Substitutions in an antibody Fv against a ComEA family protein

The target was a bacterial ComEA family DNA-binding protein.

Target sequence: MKRLRTFLFLALAGIHSAFGAVNLNTATVAELDSVKGIGPSKAQAIVDYRTKNGPFKSLDDLKNIKGFGDKSIARMKDELTVGPAKK

Starting Fv, with heavy chain (HC) and light chain (LC) each numbered sequentially: VH: QVQLVQSGAEVKKPGASVKVSCKASGYTIADQFMHWVRQAPGQGLEWMGRITAVDADTKYAPRLQDRVTMTRDTSTSTVYMELSSLRSEDTAVYYCARLFYEDGDYWGQGTTVTVSS VL: DVVMTQSPLSLPVTLGQPASISCKSSQSLDGGDGVSYLNWFQQRPGQSPRRLIYEATSRASGVPDRFSGSGSGTDFTLKISRVEAEDVGVYYCMQSDESLLTFGQGTRLEIK

The two are predicted to dock like this:
């Protein structure tokens, strides 16, 4: 019973996890806007930053953008990734 | 220079539809929000919705979501706003705008839509 | 929806005098770490709007320094230190913290 319930939750969590992680280097402005704590202004700022400065190397690079600091980055760590830029 | 150039004025009857275009020149529409904002005569600004050109993702104002459709053509750097089931209160100037740019916004010149019987 | 409320709705001002416009939001616009996503727009007669202020306090490029924004959270103010004839128009606040953008009702600034 617990193994079946756990498997069901992992399957639902897996579905949500597959759609919840957002790569800072490949996400569209709409996908970034979907992250809690990233509204339309911040989403556009992220895209503008990576266009001008190249891809993010770590989440800490967000501090180069006004409105991102230690508190907001800590809250978003599980919702964001820093992955390879696509070609 | 960056410009947003909109289609010309429209006169429509109640119940018809209107489709307004907004063409970007001086840059390629890419991963940016394009907003639509309207203004009835003597009234304030009303946000209608936005589209992203790269994936055609849309969000609409709840008051309009049943009647508004936004589309894009990336090959011509053009976005479109279509409003159906027109009423007299839809008489307004319709603007496209790129609102969230670090060094400033860009607005189209506005398209006057008049709905009269 | 985030409701944006401006006051006053009509603002007659003598040339050379200061002007102040209030905007209040129904919820905090602080997107984190002390930045509020509140914008101020100016619309001169017969023209498209233009942004004066972003992030509550930052002047957009080409905006004269007589315009300043202040406030945070839910309470915001646009100030014009010395009103000039070219400042006639309607001023709007707008929140960009939530994806469903909302404008204030507008404040009509006129020279008396």
């Amino acid at each position: 019973m617990k193994r079946l319930r756990t498997f069901l939750f992992l399957a639902l969590a897996g579905i949500h996890s597959a759609f919840g992680a957002v790569n800072l280097n490949t996400a569209t402005v709409a996908e970034l806007d979907s992250v809690k704590g990233i509204g339309p202004s911040k989403a556009q700022a992220i895209v503008d930053y990576r266009t001008k400065n190249g891809p993010f190397k770590s989440l800490d690079d967000l501090k180069n953008i006004k409105g991102f600091g230690d508190k907001s980055i800590a809250r978003m760590k599980d919702e964001l990734t820093v992955g390879p830029a696509k070609k | 220079q960056v410009q947003l150039v909109q289609s010309g004025a429209e006169v429509k009857k109640p119940g018809a539809s209107v489709k307004v275009s907004c063409k970007a020149s001086g840059y390629t529409i890419a991963d940016q929000f394009m907003h639509w904002v309207r203004q009835a005569p003597g009234q304030g600004l009303e946000w209608m919705g936005r589209i992203t050109a790269v994936d055609a993702d849309t969000k609409y104002a709840p008051r309009l979501q049943d009647r508004v459709t936004m589309t894009r053509d990336t090959s011509t750097s053009t976005v479109y706003m279509e409003l159906s089931s027109l009423r007299s209160e839809d008489t307004a100037v319709y603007y496209c705008a790129r609102l969230f740019y670090e060094d400033g916004d860009y607005w189209g010149q506005g398209t006057t839509v008049t709905v009269s019987s | 929806d985030v409701v944006m409320t401006q006051s006053p709705l009509s603002l007659p001002v003598t040339l050379g005098q200061p002007a102040s416009i209030s905007c209040k939001s129904s919820q905090s616009l602080d997107g984190g770490d002390g930045v509020s996503y509140l914008n101020w727009f100016q619309q001169r007669p017969g023209q498209s709007p233009r942004r004066l202020i972003y992030e509550a306090t930052s002047r957009a490029s080409g905006v004269p320094d007589r315009f300043s924004g202040s406030g945070s959270g839910t309470d915001f103010t646009l100030k014009i230190s010395r009103v000039e004839a070219e400042d006639v128009g309607v001023y709007y606040c707008m929140q960009s913290d939530e994806s469903l953008l909302t404008f204030g009702q507008g404040t009509r600034l006129e020279i008396k």

All structures and all effects on binding described here were inferred by computation, and none was measured.

Mutant 1. LC G32Q replaced a CDR-L1 glycine that only grazed target K42 and G67. Predicted binding suffered, and the starting design remained the reference. The glutamine lay against target S72 and R75, and the HC F33 backbone gained a hydrogen bond to target Q44. These added contacts did not explain the decline; the loop may have needed the flexibility of glycine.

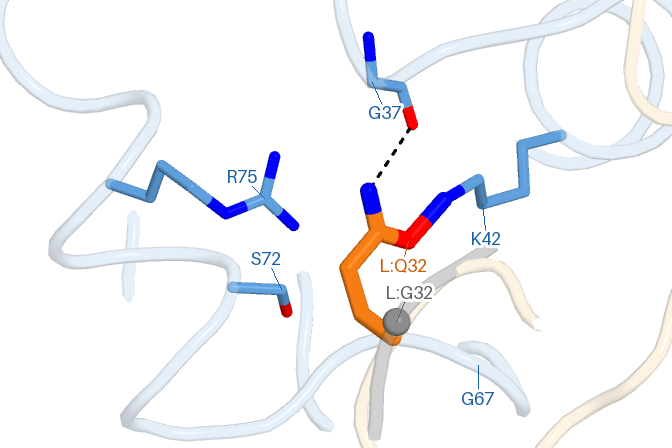
LC G32Q near target K42, G67, S72 and R75, with the old side chain in gray, the new one in orange and target residues in blue. The close-ups each come from a single predicted structure, whose polar contacts are dashed; only those that persist from model to model count as bonds in the text.

Mutant 2. HC F100N exchanged a CDR-H3 phenylalanine that rested against target P40, S41 and Q44. The substitution probably improved binding, as modelled, and this mutant became the reference. The asparagine kept contact with target Q44 and hydrogen-bonded to target D48, while the LC S96 backbone gained hydrogen bonds to target S41. A polar group apparently suited this polar helix face, enough to offset some lost packing at target V29 and A30 and the approach of HC D103 to the like-charged target D48.

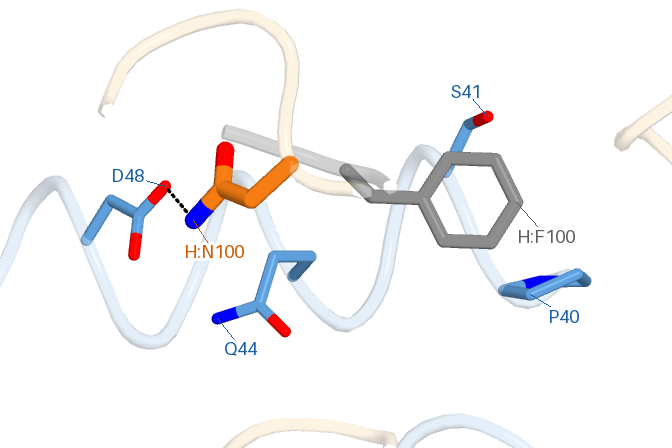
HC F100N with target P40, S41, Q44 and D48.

Mutant 3. HC R50M removed the CDR-H2 arginine that formed a salt bridge with target D33. Once it was introduced, binding was expected to weaken greatly, and the arginine was kept. The mutant could not be placed reliably on the target. Methionine is long but uncharged, which suggested that the charge pair had helped to anchor the complex.

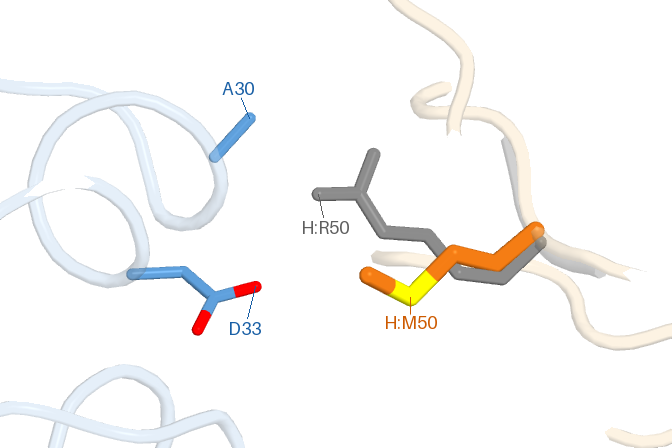
HC R50M, laid onto the pose of the reference, with target A30 and D33.

Mutant 4. HC V54S altered a CDR-H2 valine seated against target T28. According to the prediction, it made the binder far worse at holding the target, and the reference stood. The serine scarcely reached T28, and although HC T52 regained contact with target V29, the backbone-to-backbone hydrogen bond between LC S96 and target S41 disappeared. Valine probably supplied a nonpolar surface that the smaller serine could not.

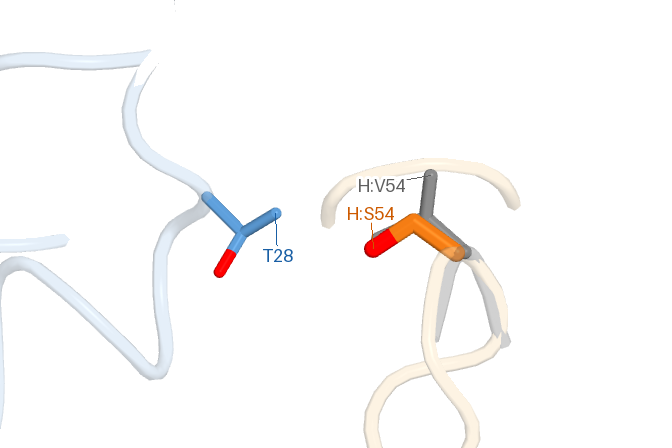
HC V54S beside target T28, with the reference laid onto the pose of the mutant.

Mutant 5. LC Y37F took the hydroxyl from a CDR-L1 tyrosine lying against target S41 and K42. With this substitution, the modelled association seemed to deteriorate, so tyrosine stayed. The ring still met K42 but no longer S41, and LC S58 lost its hydrogen bond to target K66. The hydroxyl may have helped to position the ring among polar neighbors.

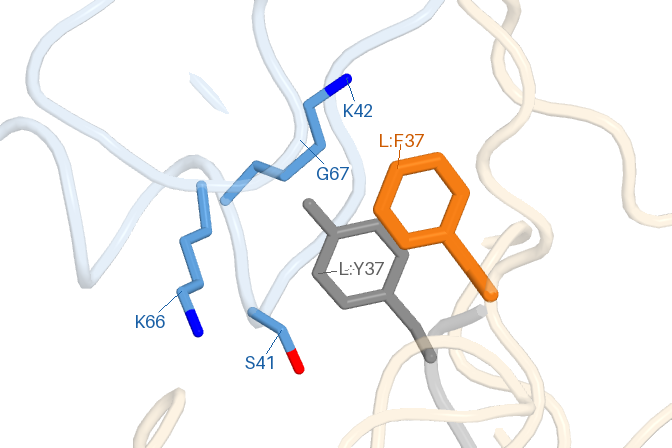
LC Y37F with target S41, K42, K66 and G67.

Mutant 6. HC Y101D changed a CDR-H3 tyrosine that had no consistent contact with the target. The computed verdict was stabilizing for binding, and the substitution joined HC F100N in the reference. The aspartate formed a hydrogen bond to target S41, while the LC S96 backbone gave up a bond to that residue. A short carboxylate was likely a better partner for the serine than a bulky ring.

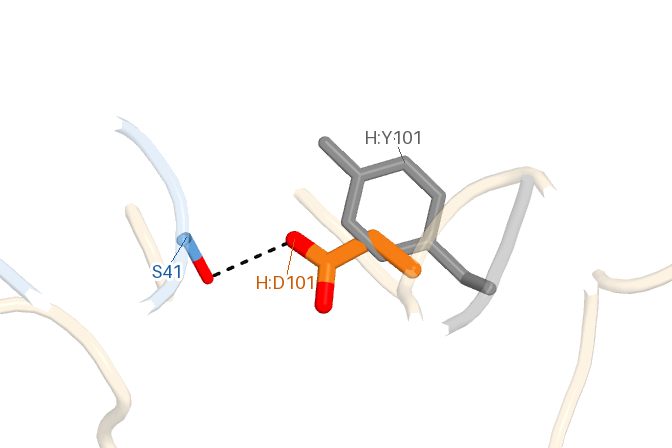
HC Y101D beside target S41.

Mutant 7. LC E55Q neutralized a CDR-L2 glutamate that formed a salt bridge with target K66. As for predicted binding, it was essentially unaffected, and the reference was retained. The glutamine still leaned against the lysine without pairing charges. This salt bridge therefore seemed to contribute little, as is common where water competes for both partners.

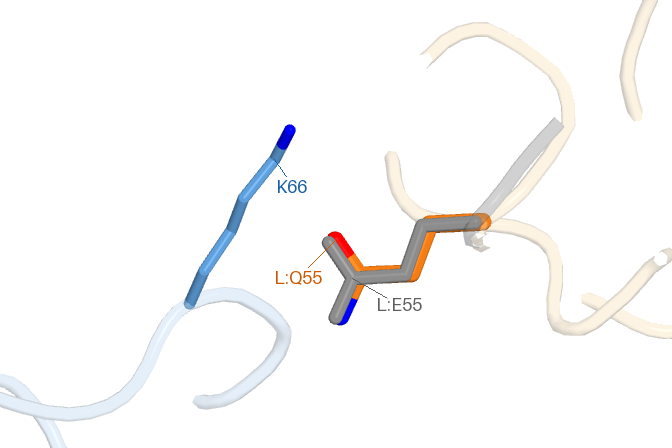
LC E55Q beside target K66.

Mutant 8. LC Y37F was made again, now alongside HC D101, with the tyrosine still lying against target S41 and K42. By the prediction, it probably impaired binding severely, and it was not carried forward. The phenylalanine touched target S41, K42 and G67, but LC D33 lost hydrogen bonds to the backbone of target K71 and S72, and LC G31 lost its backbone bond to target R75. The hydroxyl thus appeared to influence how the whole of CDR-L1 was seated.

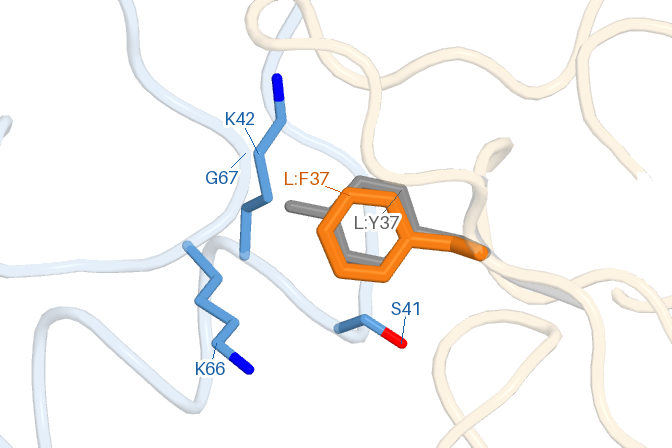
LC Y37F among target S41, K42, K66 and G67.

Mutant 9. LC D33P replaced a CDR-L1 aspartate that nestled against target F68, G69 and S72, hydrogen-bonding to the backbone of K71 and S72 and to the S72 side chain. With proline introduced, binding was expected to weaken sharply, and the aspartate remained. Proline touched only target G67, and the bond from LC G31 to target R75 was lost. The aspartate had probably capped the exposed backbone amides at the start of a target helix, which proline cannot do.

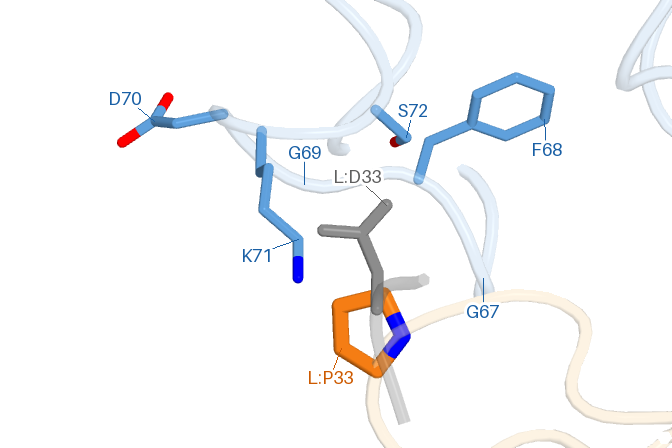
LC D33P with the target segment from G67 to S72.

Mutant 10. LC G32L and LC S96T were made together. The glycine had brushed target K71 and R75, while the CDR-L3 serine had hydrogen-bonded to target S41 through both side chain and backbone. According to the prediction, the pair left the binder much worse at holding the target, and neither was kept. Leucine met target S72 and R75, while threonine bonded to S41 without the backbone link. LC G31 also lost its bond to target R75, and LC D33 its packing against target S72. Extra bulk at either site could have been responsible.

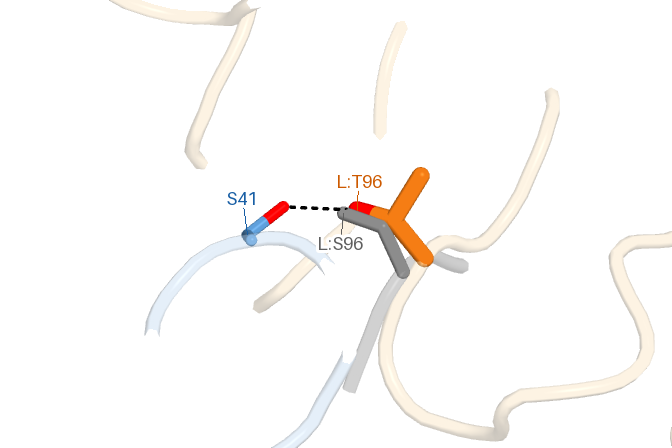
LC S96T beside target S41.

Mutant 11. HC Q32E was combined with HC A53W. The CDR-H1 glutamine had made only glancing contact with target V29, Q44 and D48, and the CDR-H2 alanine had no lasting target contact. With both substitutions, the modelled association seemed to improve, and both entered the reference. The glutamate settled against target Q44 and HC T52 reached target A30, while the tryptophan found no regular partner on the target. A subtle reseating of the loops was plausible, but neither substitution could be credited alone.

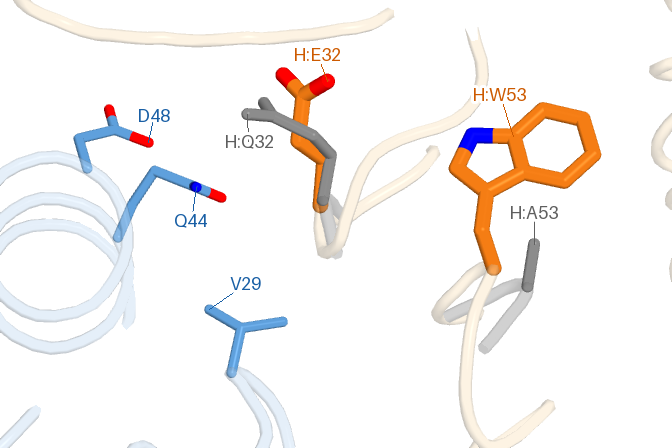
HC Q32E and HC A53W with target V29, Q44 and D48.

Mutant 12. HC D31R reversed the charge of a CDR-H1 aspartate that touched target T28, V29 and V47, hydrogen-bonded to the V29 backbone, and bonded through its own backbone to target Q44. The computed verdict was strongly destabilizing for binding, and the reference was unchanged. No dependable arrangement of the complex emerged. Arginine was probably too long for this site and could not replace a hydrogen-bond acceptor; nearby target R50 may also have repelled it.

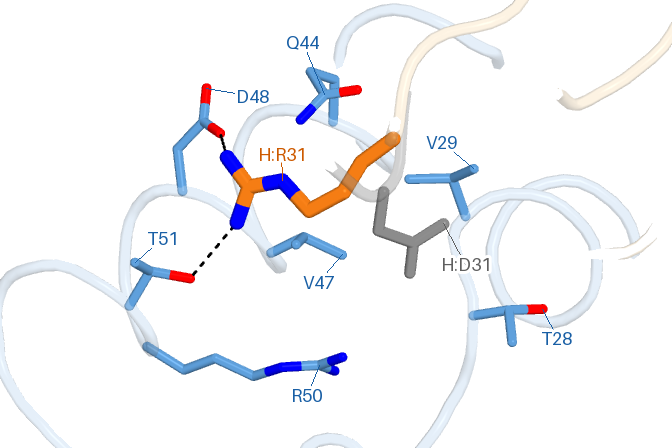
HC D31R with target T28, V29, Q44, V47 and R50.

Mutant 13. LC Y37E came with LC D97V. In this reference the tyrosine lay against target S41 and K42 and hydrogen-bonded to the backbone of target K66, while the CDR-L3 aspartate skimmed target G39 and P40. Predicted binding suffered heavily, and both were set aside. The glutamate hardly reached S41 and K42, and the valine remained peripheral. LC E55 gained packing against K66, but LC S96 lost its backbone link to S41 and LC L101 its contact with P40. Loss of the tyrosine was the likelier cause, though it was not isolated here.

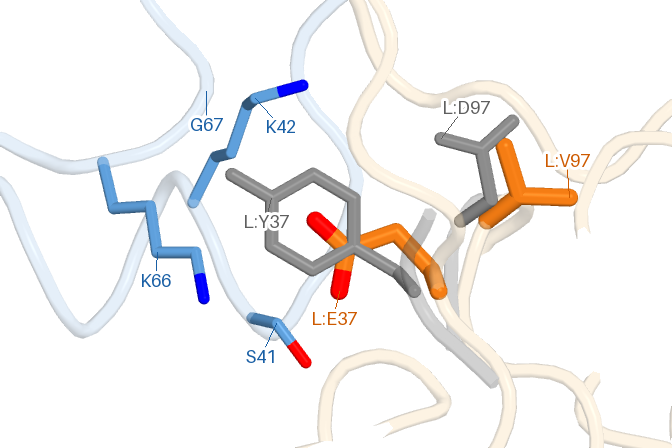
LC Y37E and LC D97V with target S41, K42, K66 and G67.

Mutant 14. LC Y37W and LC E98S replaced the same tyrosine and a CDR-L3 glutamate at the fringe of target P40. As modelled, the pair probably impaired binding greatly, and the reference stood. Tryptophan covered target S41, K42 and G67 without bonding to the K66 backbone, and the serine stayed marginal. The backbone link from LC S96 to target S41 was lost, as was the contact of HC D31 with target V47. Aromatic bulk seemed no substitute for tyrosine, although LC E98S may have contributed.

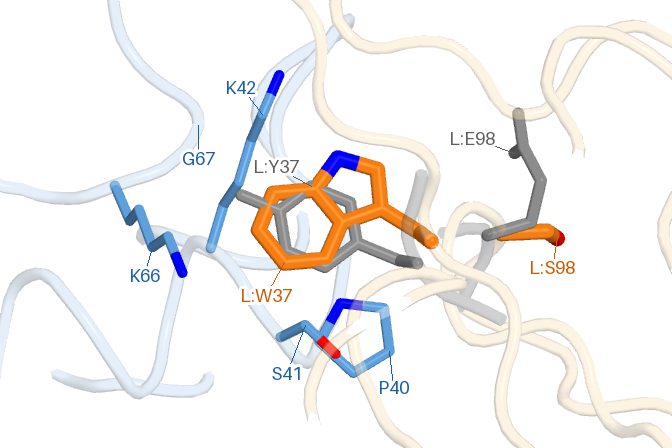
LC Y37W and LC E98S with target P40, S41, K42, K66 and G67.

Mutant 15. LC S96L replaced the serine whose side chain and backbone hydrogen-bonded to target S41. Once leucine was introduced, binding was expected to weaken markedly, so serine was retained. Leucine made only faint contact with target G39, P40 and S41. HC F33 gained contact with target A43 and LC G31 bonded to target G69 and S72, but HC D31, E32 and N100 lost contacts with target V47, Q44 and D48, respectively. The larger, nonpolar side chain had apparently shifted the fit across both chains.

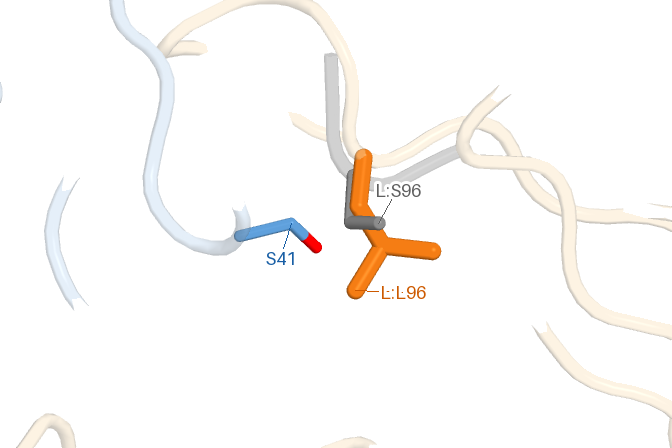
LC S96L beside target S41.

Mutant 16. HC F33S removed a CDR-H1 ring that sat against target V29, D33 and P40. According to the prediction, the binder became far worse at holding the target, and phenylalanine was kept. The position of the mutant on the target was too uncertain to interpret. The ring had probably provided a central hydrophobic contact that serine was too small and polar to supply.

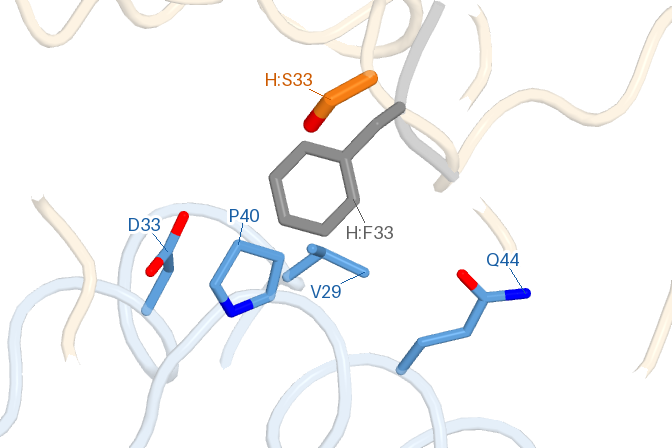
HC F33S with target V29, D33, P40 and Q44.

Mutant 17. HC E32I exchanged the CDR-H1 glutamate resting against target Q44. With isoleucine, the modelled association seemed to deteriorate badly, and glutamate stayed. The new side chain still touched Q44, and HC D31 even gained a salt bridge with target R50. The contacts did not explain the result, though a branched, nonpolar residue may have suited this polar setting poorly.

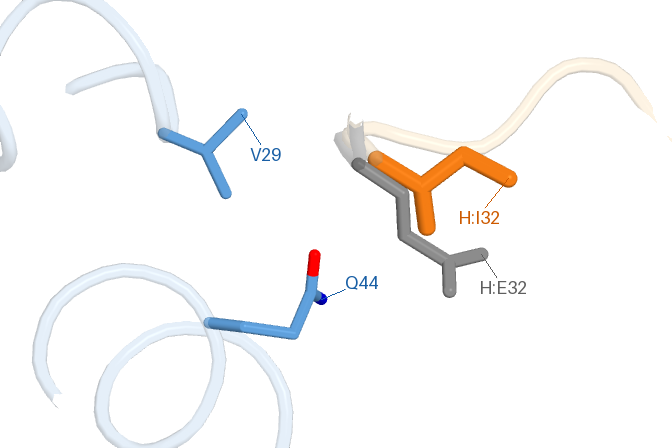
HC E32I near target V29 and Q44, with the reference laid onto the pose of the mutant.

Mutant 18. HC N100H changed the CDR-H3 asparagine that hydrogen-bonded to target D48. The computed verdict was roughly neutral for binding, and asparagine remained. Histidine preserved that bond and lay against target Q44, while HC E32 lost contact with Q44 and HC D31 with target V47. Taken with the earlier phenylalanine, this suggested that hydrogen bonding mattered more here than size.

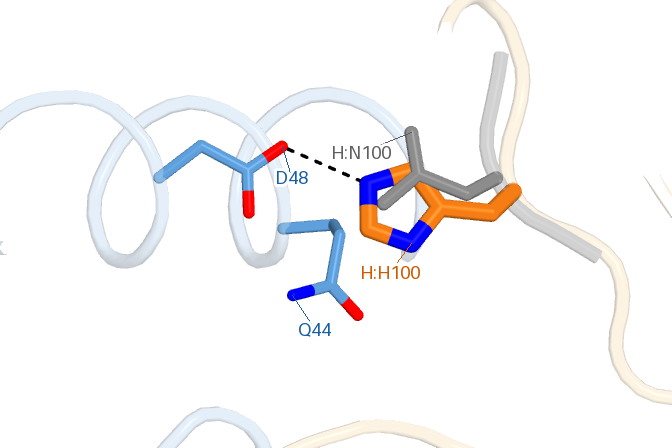
HC N100H with target Q44 and D48.

The best design overall was mutant 11, which carried HC Q32E, A53W, F100N and Y101D with an unchanged LC. It was predicted to bind far better than the starting Fv, and its interface was modelled with confidence.

Final sequence: VH: QVQLVQSGAEVKKPGASVKVSCKASGYTIADEFMHWVRQAPGQGLEWMGRITWVDADTKYAPRLQDRVTMTRDTSTSTVYMELSSLRSEDTAVYYCARLNDEDGDYWGQGTTVTVSS VL: DVVMTQSPLSLPVTLGQPASISCKSSQSLDGGDGVSYLNWFQQRPGQSPRRLIYEATSRASGVPDRFSGSGSGTDFTLKISRVEAEDVGVYYCMQSDESLLTFGQGTRLEIK

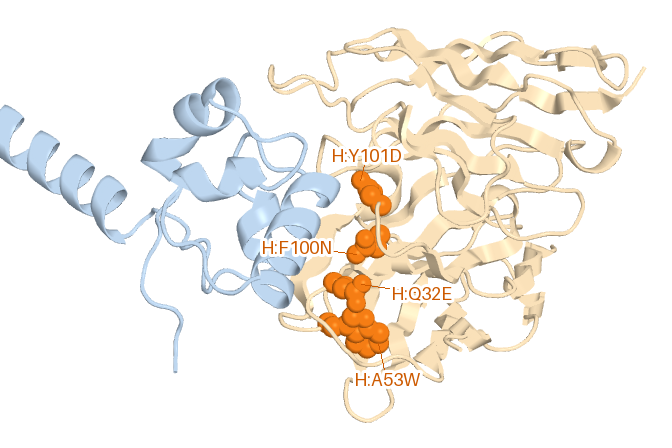
The whole final complex, with the target in pale blue, the binder in pale orange and the side chains that differ from the start as orange spheres.

For this target, the predictions favored a compact nonpolar contact surrounded by well-placed polar groups. On the HC, they favored an aromatic ring at 33 against target V29 and P40, a small hydrophobic side chain at 54 against target T28, a positive charge at 50 opposite target D33, and aspartate at 31 by the backbone of target V29. Along target S41, Q44 and D48, they preferred polar HC residues: aspartate at 101, a hydrogen-bond donor such as asparagine or histidine at 100, and glutamate at 32, whose advantage over glutamine was seen only together with HC W53.

On the LC, the predictions favored aspartate at 33 for the backbone around target K71 and S72, tyrosine with its hydroxyl at 37 against target S41 and K42, a small serine at 96 beside target S41, and glycine at 32. The charge at LC 55 appeared dispensable. They disfavored enlarging LC G32 or S96, replacing LC D33 or Y37, shrinking HC F33 or V54, neutralizing HC R50, reversing the charge of HC D31, and placing isoleucine at HC 32. Added contacts alone did not ensure better predicted binding.